How does a binder grip a surface where acidic side chains sit right beside greasy ones? That is the problem posed by this largely helical site on a DUF222 domain-containing protein from Streptomyces. Every structure and change in binding here is computed from modelled interfaces, not measured.

The target: MNTTTRALNQAEILVLIDAVLGWDLNGPGLPEPEIALGMVEDLTAYGRIAAGTLCTLCLSIPAHSAAGHGAQATLSEASRRLYLPPPHVTRRAVAHRAQNLARLCRALFRATAQVEEQARIARHTSQHVAQEGTPG

The starting nanobody: QVQLQESGGGLVQPGGSLRLSCAASGSITSRNLVGWYRQTPGNQRELVATIGSEGSTAYADSLKGRFTISRENAENTVYLQMNSLKPEDTAIYYCKYAMRIWPVRYESYWGQGTQVTVSS

Computed backbone of the complex, before any changes:
């Protein structure tokens, strides 16, 4: 199989997210539907990877933490929005789908950053509590 | 440069089938999107179906169910299977490759078109 499409790296996906979110859905500047559909593909592929990563990272923090709660809300949204059927093949419909996916990817980035910070804090707090005389 | 060769058009009776092919050669990027368009005299080209590099497809609502787009990436070839053809499907059919140059920029290439005529 010589044509496995390479997923965009994080820098590339951020450029794409910014461009997509800049579109005016009511304006004349929307890309042709097939180009926007390619962007939907890119955002979906990246979002699925990011959601999987976030799911795994959540295993390293307390589920009841603010970051854990936020991540579960984001993952619940991702489980629906990353598997929708294809949009109608009009400029506006495909662009709208791309924008919704771009917002989801941003939410996944934010949730991931929050979980990573909570994981660092949880490791530090667990070590600190153990050193200060956790009974056991 | 990229060159596109459409084939498979022709004359067919209503209810018949045709399979269009679009073979691309030259500097083909792995990240490309292909659309089939059709055009009747006096009208703008209309998108019929599109397929992404990962095989995602989308179709014009009025054509869903009768037409199927597919691709063979090893051969840089995209197909449009057209079934249950009607006289209103008579048009010149064009393939268009949109190739990613930058994360948000594409370069597009059009084929020369292949005539499909559905007539008794």
């Amino acid at each position: 199989m010589n044509t496995t499409t390479r997923a965009l790296n994080q820098a590339e996906i951020l450029v794409l997210i910014d461009a997509v979110l800049g579109w005016d859905l009511n304006g004349p500047g929307l890309p042709e539907p097939e180009i926007a559909l390619g962007m939907v593909e890119d955002l979906t592929a990246y979002g699925r990877i990011a959601a999987g990563t976030l799911c795994t990272l959540c295993l390293s923090i307390p589920a009841h933490s603010a970051a854990g709660h936020g991540a579960q809300a984001t993952l619940s949204e991702a489980s629906r929005r990353l598997y929708l059927p294809p949009p109608h093949v009009t400029r506006r419909a495909v662009a709208h789908r791309a924008q919704n996916l771009a917002r989801l990817c941003r939410a996944l980035f934010r949730a991931t950053a929050q979980v990573e910070e909570q994981a660092r804090i949880a490791r530090h707090t667990s070590q600190h509590v153990a050193q200060e005389g956790t009974p056991g | 440069q990229v060159q596109l060769q459409e084939s498979g058009g022709g004359l067919v009776q209503p209810g018949g089938s045709l399979r269009l092919s679009c073979a691309a050669s030259g500097s083909i990027t792995s990240r490309n999107l292909v659309g089939w368009y059709r055009q009747t005299p006096g009208n703008q080209r209309e998108l019929v179906a599109t397929i992404g590099s990962e095989g995602s497809t989308a179709y014009a609502d009025s054509l869903k169910g009768r037409f199927t787009i597919s691709r063979e990436n090893a051969e840089n070839t995209v197909y449009l299977q057209m079934n249950s053809l009607k006289p209103e499907d008579t048009a010149i059919y064009y393939c268009k490759y949109a190739m990613r140059i930058w994360p948000v920029r594409y370069e597009s290439y059009w084929g020369q078109g292949t005539q499909v005529t559905v007539s008794s």

Numbering runs sequentially along each chain, not by an antibody scheme, and every mutation is in the binder.

## Positions 33 and 103

Should L to V at position 33 and P to A at position 103 go forward? Yes; predicted binding improves greatly, making this the best design so far.

In CDR1, V33 rests against target E34, where leucine met target I35 and G38. In CDR3, A103 keeps proline's contact with target E12, adds a backbone hydrogen bond to it, and reaches target V15. Proline lacks an amide hydrogen to donate, so replacing it may help, though neither mutation is tested alone.

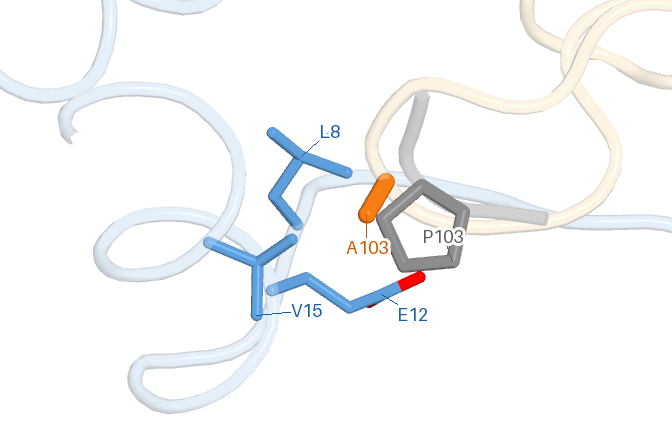
P to A at position 103 near target L8, E12 and V15, with the old side chain gray, the new one orange and target residues blue. In every panel, a dashed line is a polar contact in that particular model; the text follows the consensus of the predictions, so the two can differ.

## Positions 96 and 108

Is K to D at position 96, with S to T at position 108, better, worse or a tie? Worse, the model says, so both are dropped.

Binder K96 forms a salt bridge with target E34. The mutant docks differently: its D96 pairs with target R6 but lies near negative target E12, while its T108 hydrogen-bonds to target T3 and T4. Losing the original charge pair plausibly unseats the binder.

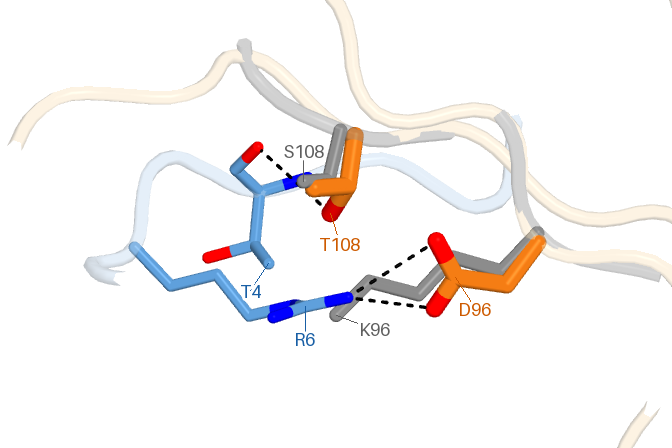
K to D at position 96 and S to T at position 108 near target T4 and R6, with the old binder laid onto the new pose.

## Positions 59 and 103

Do Y to H at position 59 and A to L at position 103 make the binder less effective? No; predicted binding is about equal, and neither is kept.

Binder H59 gains a backbone hydrogen bond with target V89. Binder L103 touches target E12 and V15 as alanine does, but loses the backbone bond. Gain and loss may cancel.

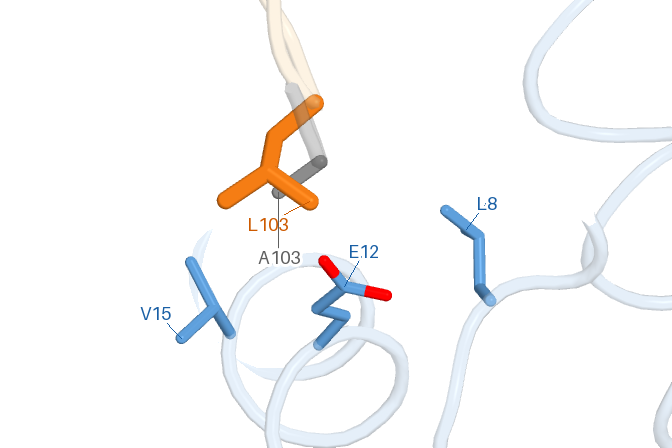
A to L at position 103, with target L8, E12 and V15.

## Position 58

Does A to S at position 58 belong in the next round? No; it is predicted to undermine binding.

This CDR2 residue still touches target V89 and now hydrogen-bonds to the backbone of target P87, while binder S56 loses target L37. A hydroxyl among nonpolar groups may pay more to shed water than its new bond returns.

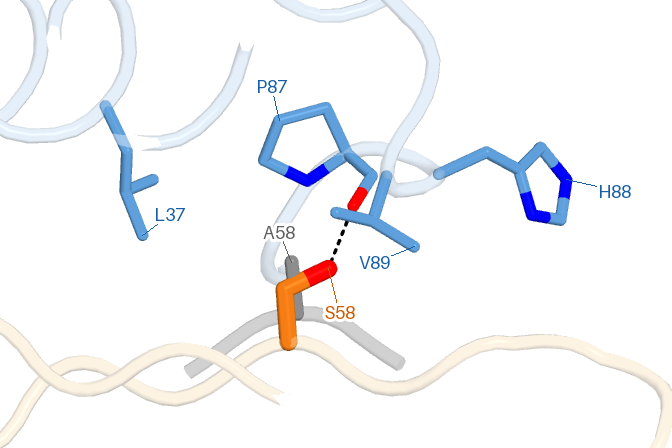
A to S at position 58, with target L37, P87 and V89.

## Positions 31 and 57

How would you call R to E at position 31 with T to E at position 57: better, worse or tied? Worse by prediction, so neither stays.

Binder E31 leans on target R6, which arginine only brushes, and position 57 remains peripheral. However, binder G55 loses its bond to target E41, and binder S56 slips off target L37. Extra negative charge probably suits this acidic surface poorly.

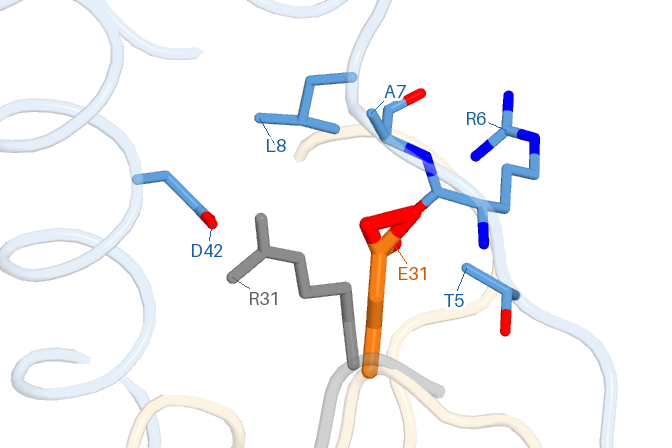
R to E at position 31, with target R6 and D42.

## Positions 56 and 57

Is the binder less effective with S to I at position 56 and T to S at position 57? No; it is modelled as about equally effective, and the design stays as it was.

Binder I56 gives up serine's side-chain hydrogen bond to target E41 but retains the backbone bond and the contact with target L37. Position 57 still only grazes the target. The hydroxyl at 56 appears dispensable.

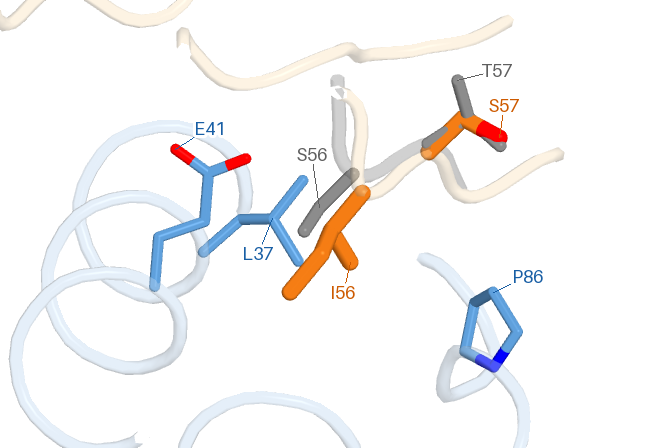
S to I at position 56 and T to S at position 57, with target L37, E41 and P86.

## Positions 56 and 104

Should we adopt S to E at position 56 and V to T at position 104? They are optional; predicted binding hardly moves, and they are left out.

Binder E56 loses serine's bonds to target E41. Binder T104 keeps valine's contact with target L16 but not with M39. The contacts do not explain why these losses cost so little.

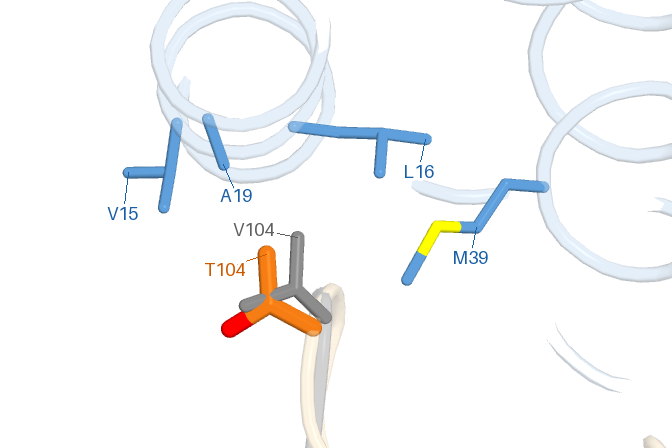
V to T at position 104, with target L16 and M39.

## Positions 56 and 100

Better, worse or a tie for S to Q at position 56 with R to H at position 100? Far worse in the model, and both are discarded.

Binder R100 forms a salt bridge with target D42 and bonds to the backbone of target R6. Histidine, shorter and mostly neutral, does neither. Binder Q56 also loses the bonds to target E41, but the previous mutant tolerates that, so suspicion falls on position 100.

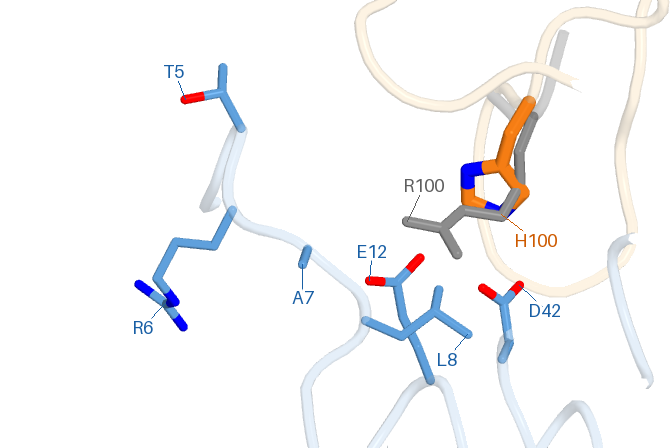
R to H at position 100, with target R6, L8, E12 and D42.

## Positions 59 and 104

Do Y to M at position 59 and V to G at position 104 weaken the binder? Yes; predicted binding falls sharply, and neither is retained.

Position 59 skims target V89 either way. Binder V104, however, sits against target L16 and M39, which glycine scarcely reaches, and neighbouring A103 loses its bond to target E12. An uncovered hydrophobic patch and a floppier CDR3 are likely causes.

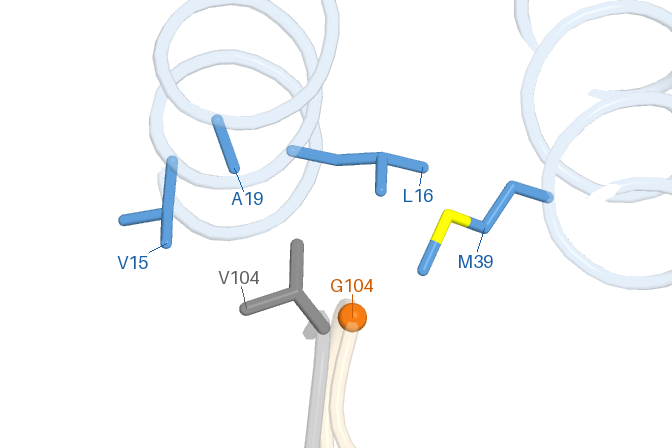
V to G at position 104, with target L16 and M39.

## Positions 58 and 104

Should A to L at position 58 and V to I at position 104 go forward? Yes; they boost predicted binding and give the best design so far.

Binder L58 extends alanine's contact with target V89 to L37 and P87. Binder I104 holds target L16 and M39 and adds V15 and A19. Both seem to cover nonpolar surface more fully, though their contributions cannot be separated.

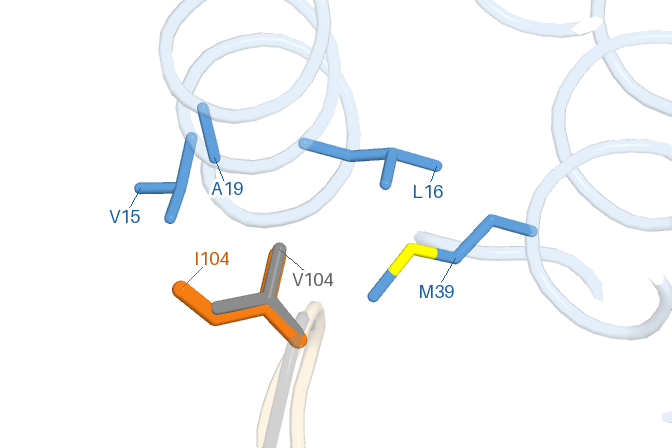
V to I at position 104, with target V15, L16, A19 and M39.

## Position 100

Where does R to E at position 100 land: better, worse or level? Far worse, by computation, so arginine stays.

The salt bridge to target D42 becomes a meeting of like charges, and the contacts with target R6 and L8 disappear. This mutation comes alone, which strengthens the inference that charge matters here.

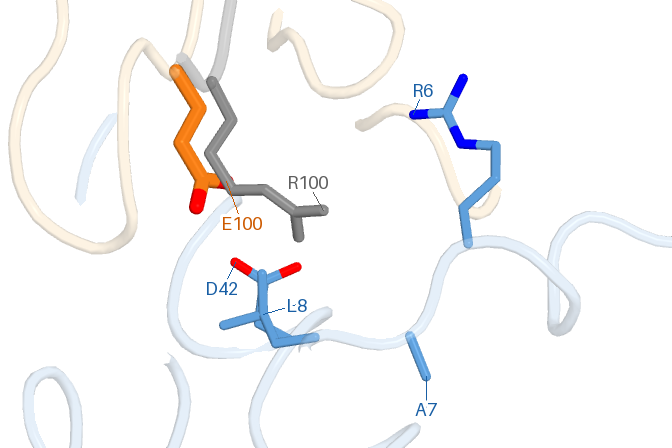
R to E at position 100, with target R6, L8 and D42.

## Position 58 again

Does L to P at position 58 leave the binder less effective? No; expected binding is about the same, and leucine remains.

Proline touches the same target residues, L37, P87 and V89. Nonpolar contact with this patch seems to matter more than the exact shape supplying it.

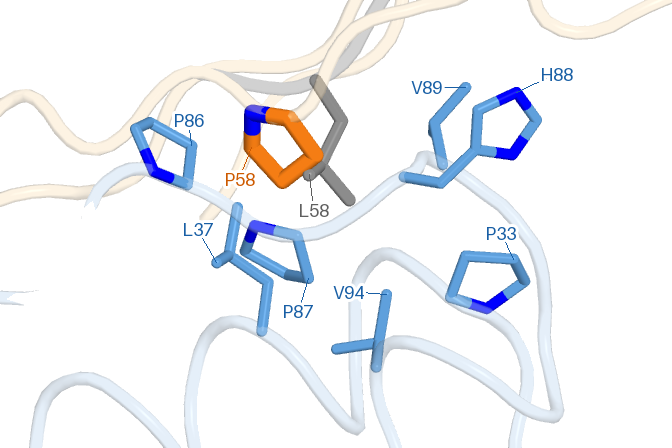
L to P at position 58, with target L37, P87 and V89.

## Positions 52 and 58

Do G to N at position 52 and L to H at position 58 earn a place? No; they badly undermine modelled binding.

Binder N52 gains a hydrogen bond to target E41, but binder S53 and E54 lose their backbone bonds to it. Binder H58 keeps target L37 while letting go of P87 and V89. A disturbed CDR2 turn, a polar ring on a greasy patch, or both could be responsible.

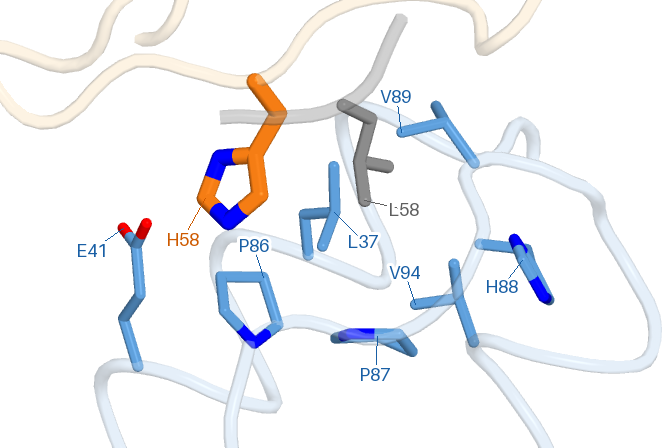
L to H at position 58, with target L37, P87 and V89.

## Positions 56 and 98

Is S to D at position 56 with A to Y at position 98 a gain, a loss or a tie? A large predicted loss, so both are set aside.

The model cannot place this mutant reliably, leaving no new contacts to interpret. Binder S56 bonds to target E41, and binder A98 lies just beside target I35. Since glutamate is tolerated at 56, crowding by tyrosine is a reasonable guess, but no more.

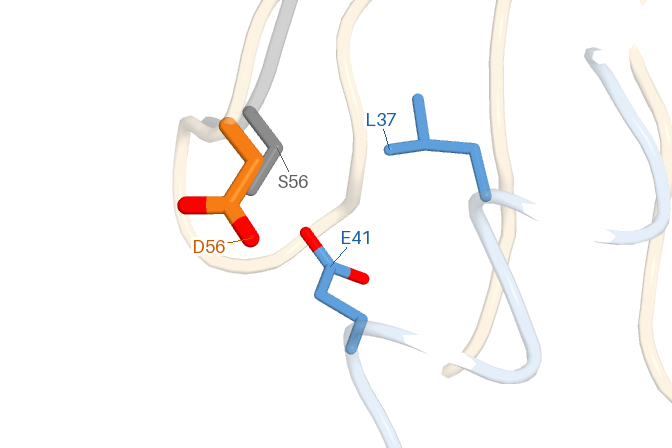
S to D at position 56, with target L37 and E41.

## Position 100 again

Does R to K at position 100 make the binder less effective? No; it is predicted to be more effective and becomes the best design so far.

Arginine pairs with target D42 but sits close to positive target R6. Lysine gives up the contacts with target R6 and L8 and bridges both E12 and D42, apparently placing the same charge more favorably.

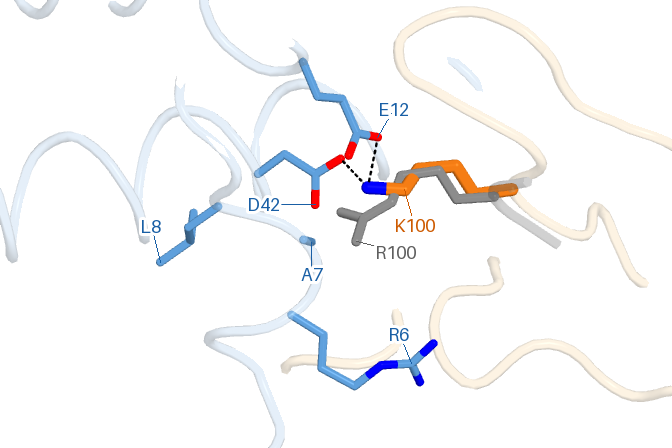
R to K at position 100, with target R6, E12 and D42.

## What the target asks for

The best design overall carries V33, L58, K100, A103 and I104. It is predicted to bind far better than the starting nanobody, with a confidently modelled interface.

Its sequence: QVQLQESGGGLVQPGGSLRLSCAASGSITSRNVVGWYRQTPGNQRELVATIGSEGSTLYADSLKGRFTISRENAENTVYLQMNSLKPEDTAIYYCKYAMKIWAIRYESYWGQGTQVTVSS

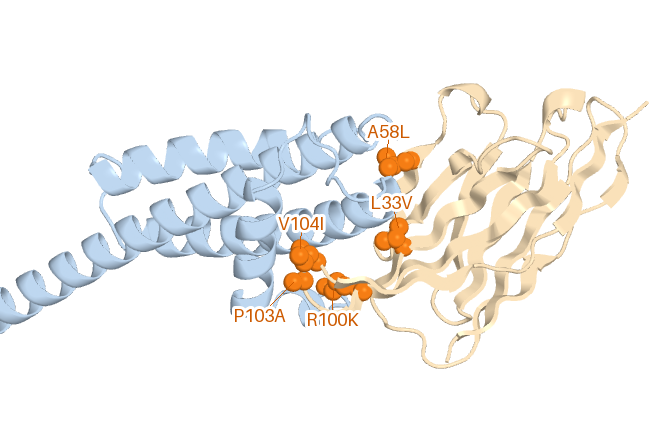
The final complex, with the target pale blue, the binder pale orange and side chains that differ from the start as orange spheres.

The predictions favor positive charge facing the target's acids: lysine at binder position 100 between target E12 and D42, and probably lysine at 96 against target E34. They favor nonpolar side chains on the greasy patches: leucine or proline at 58 for target L37, P87 and V89, and isoleucine at 104 for target L16, A19 and M39.

The favored design also uses its backbone, with binder residues 53 to 56 bonding to target E41 and binder A103 to target E12. That alanine arrives together with V33, so they share the credit.

The predictions argue against acids at 96 or 100, polar side chains at 58 and glycine at 104, although only glutamate at 100 and serine at 58 are tested alone. An added hydrogen bond, by itself, is no promise of better predicted binding.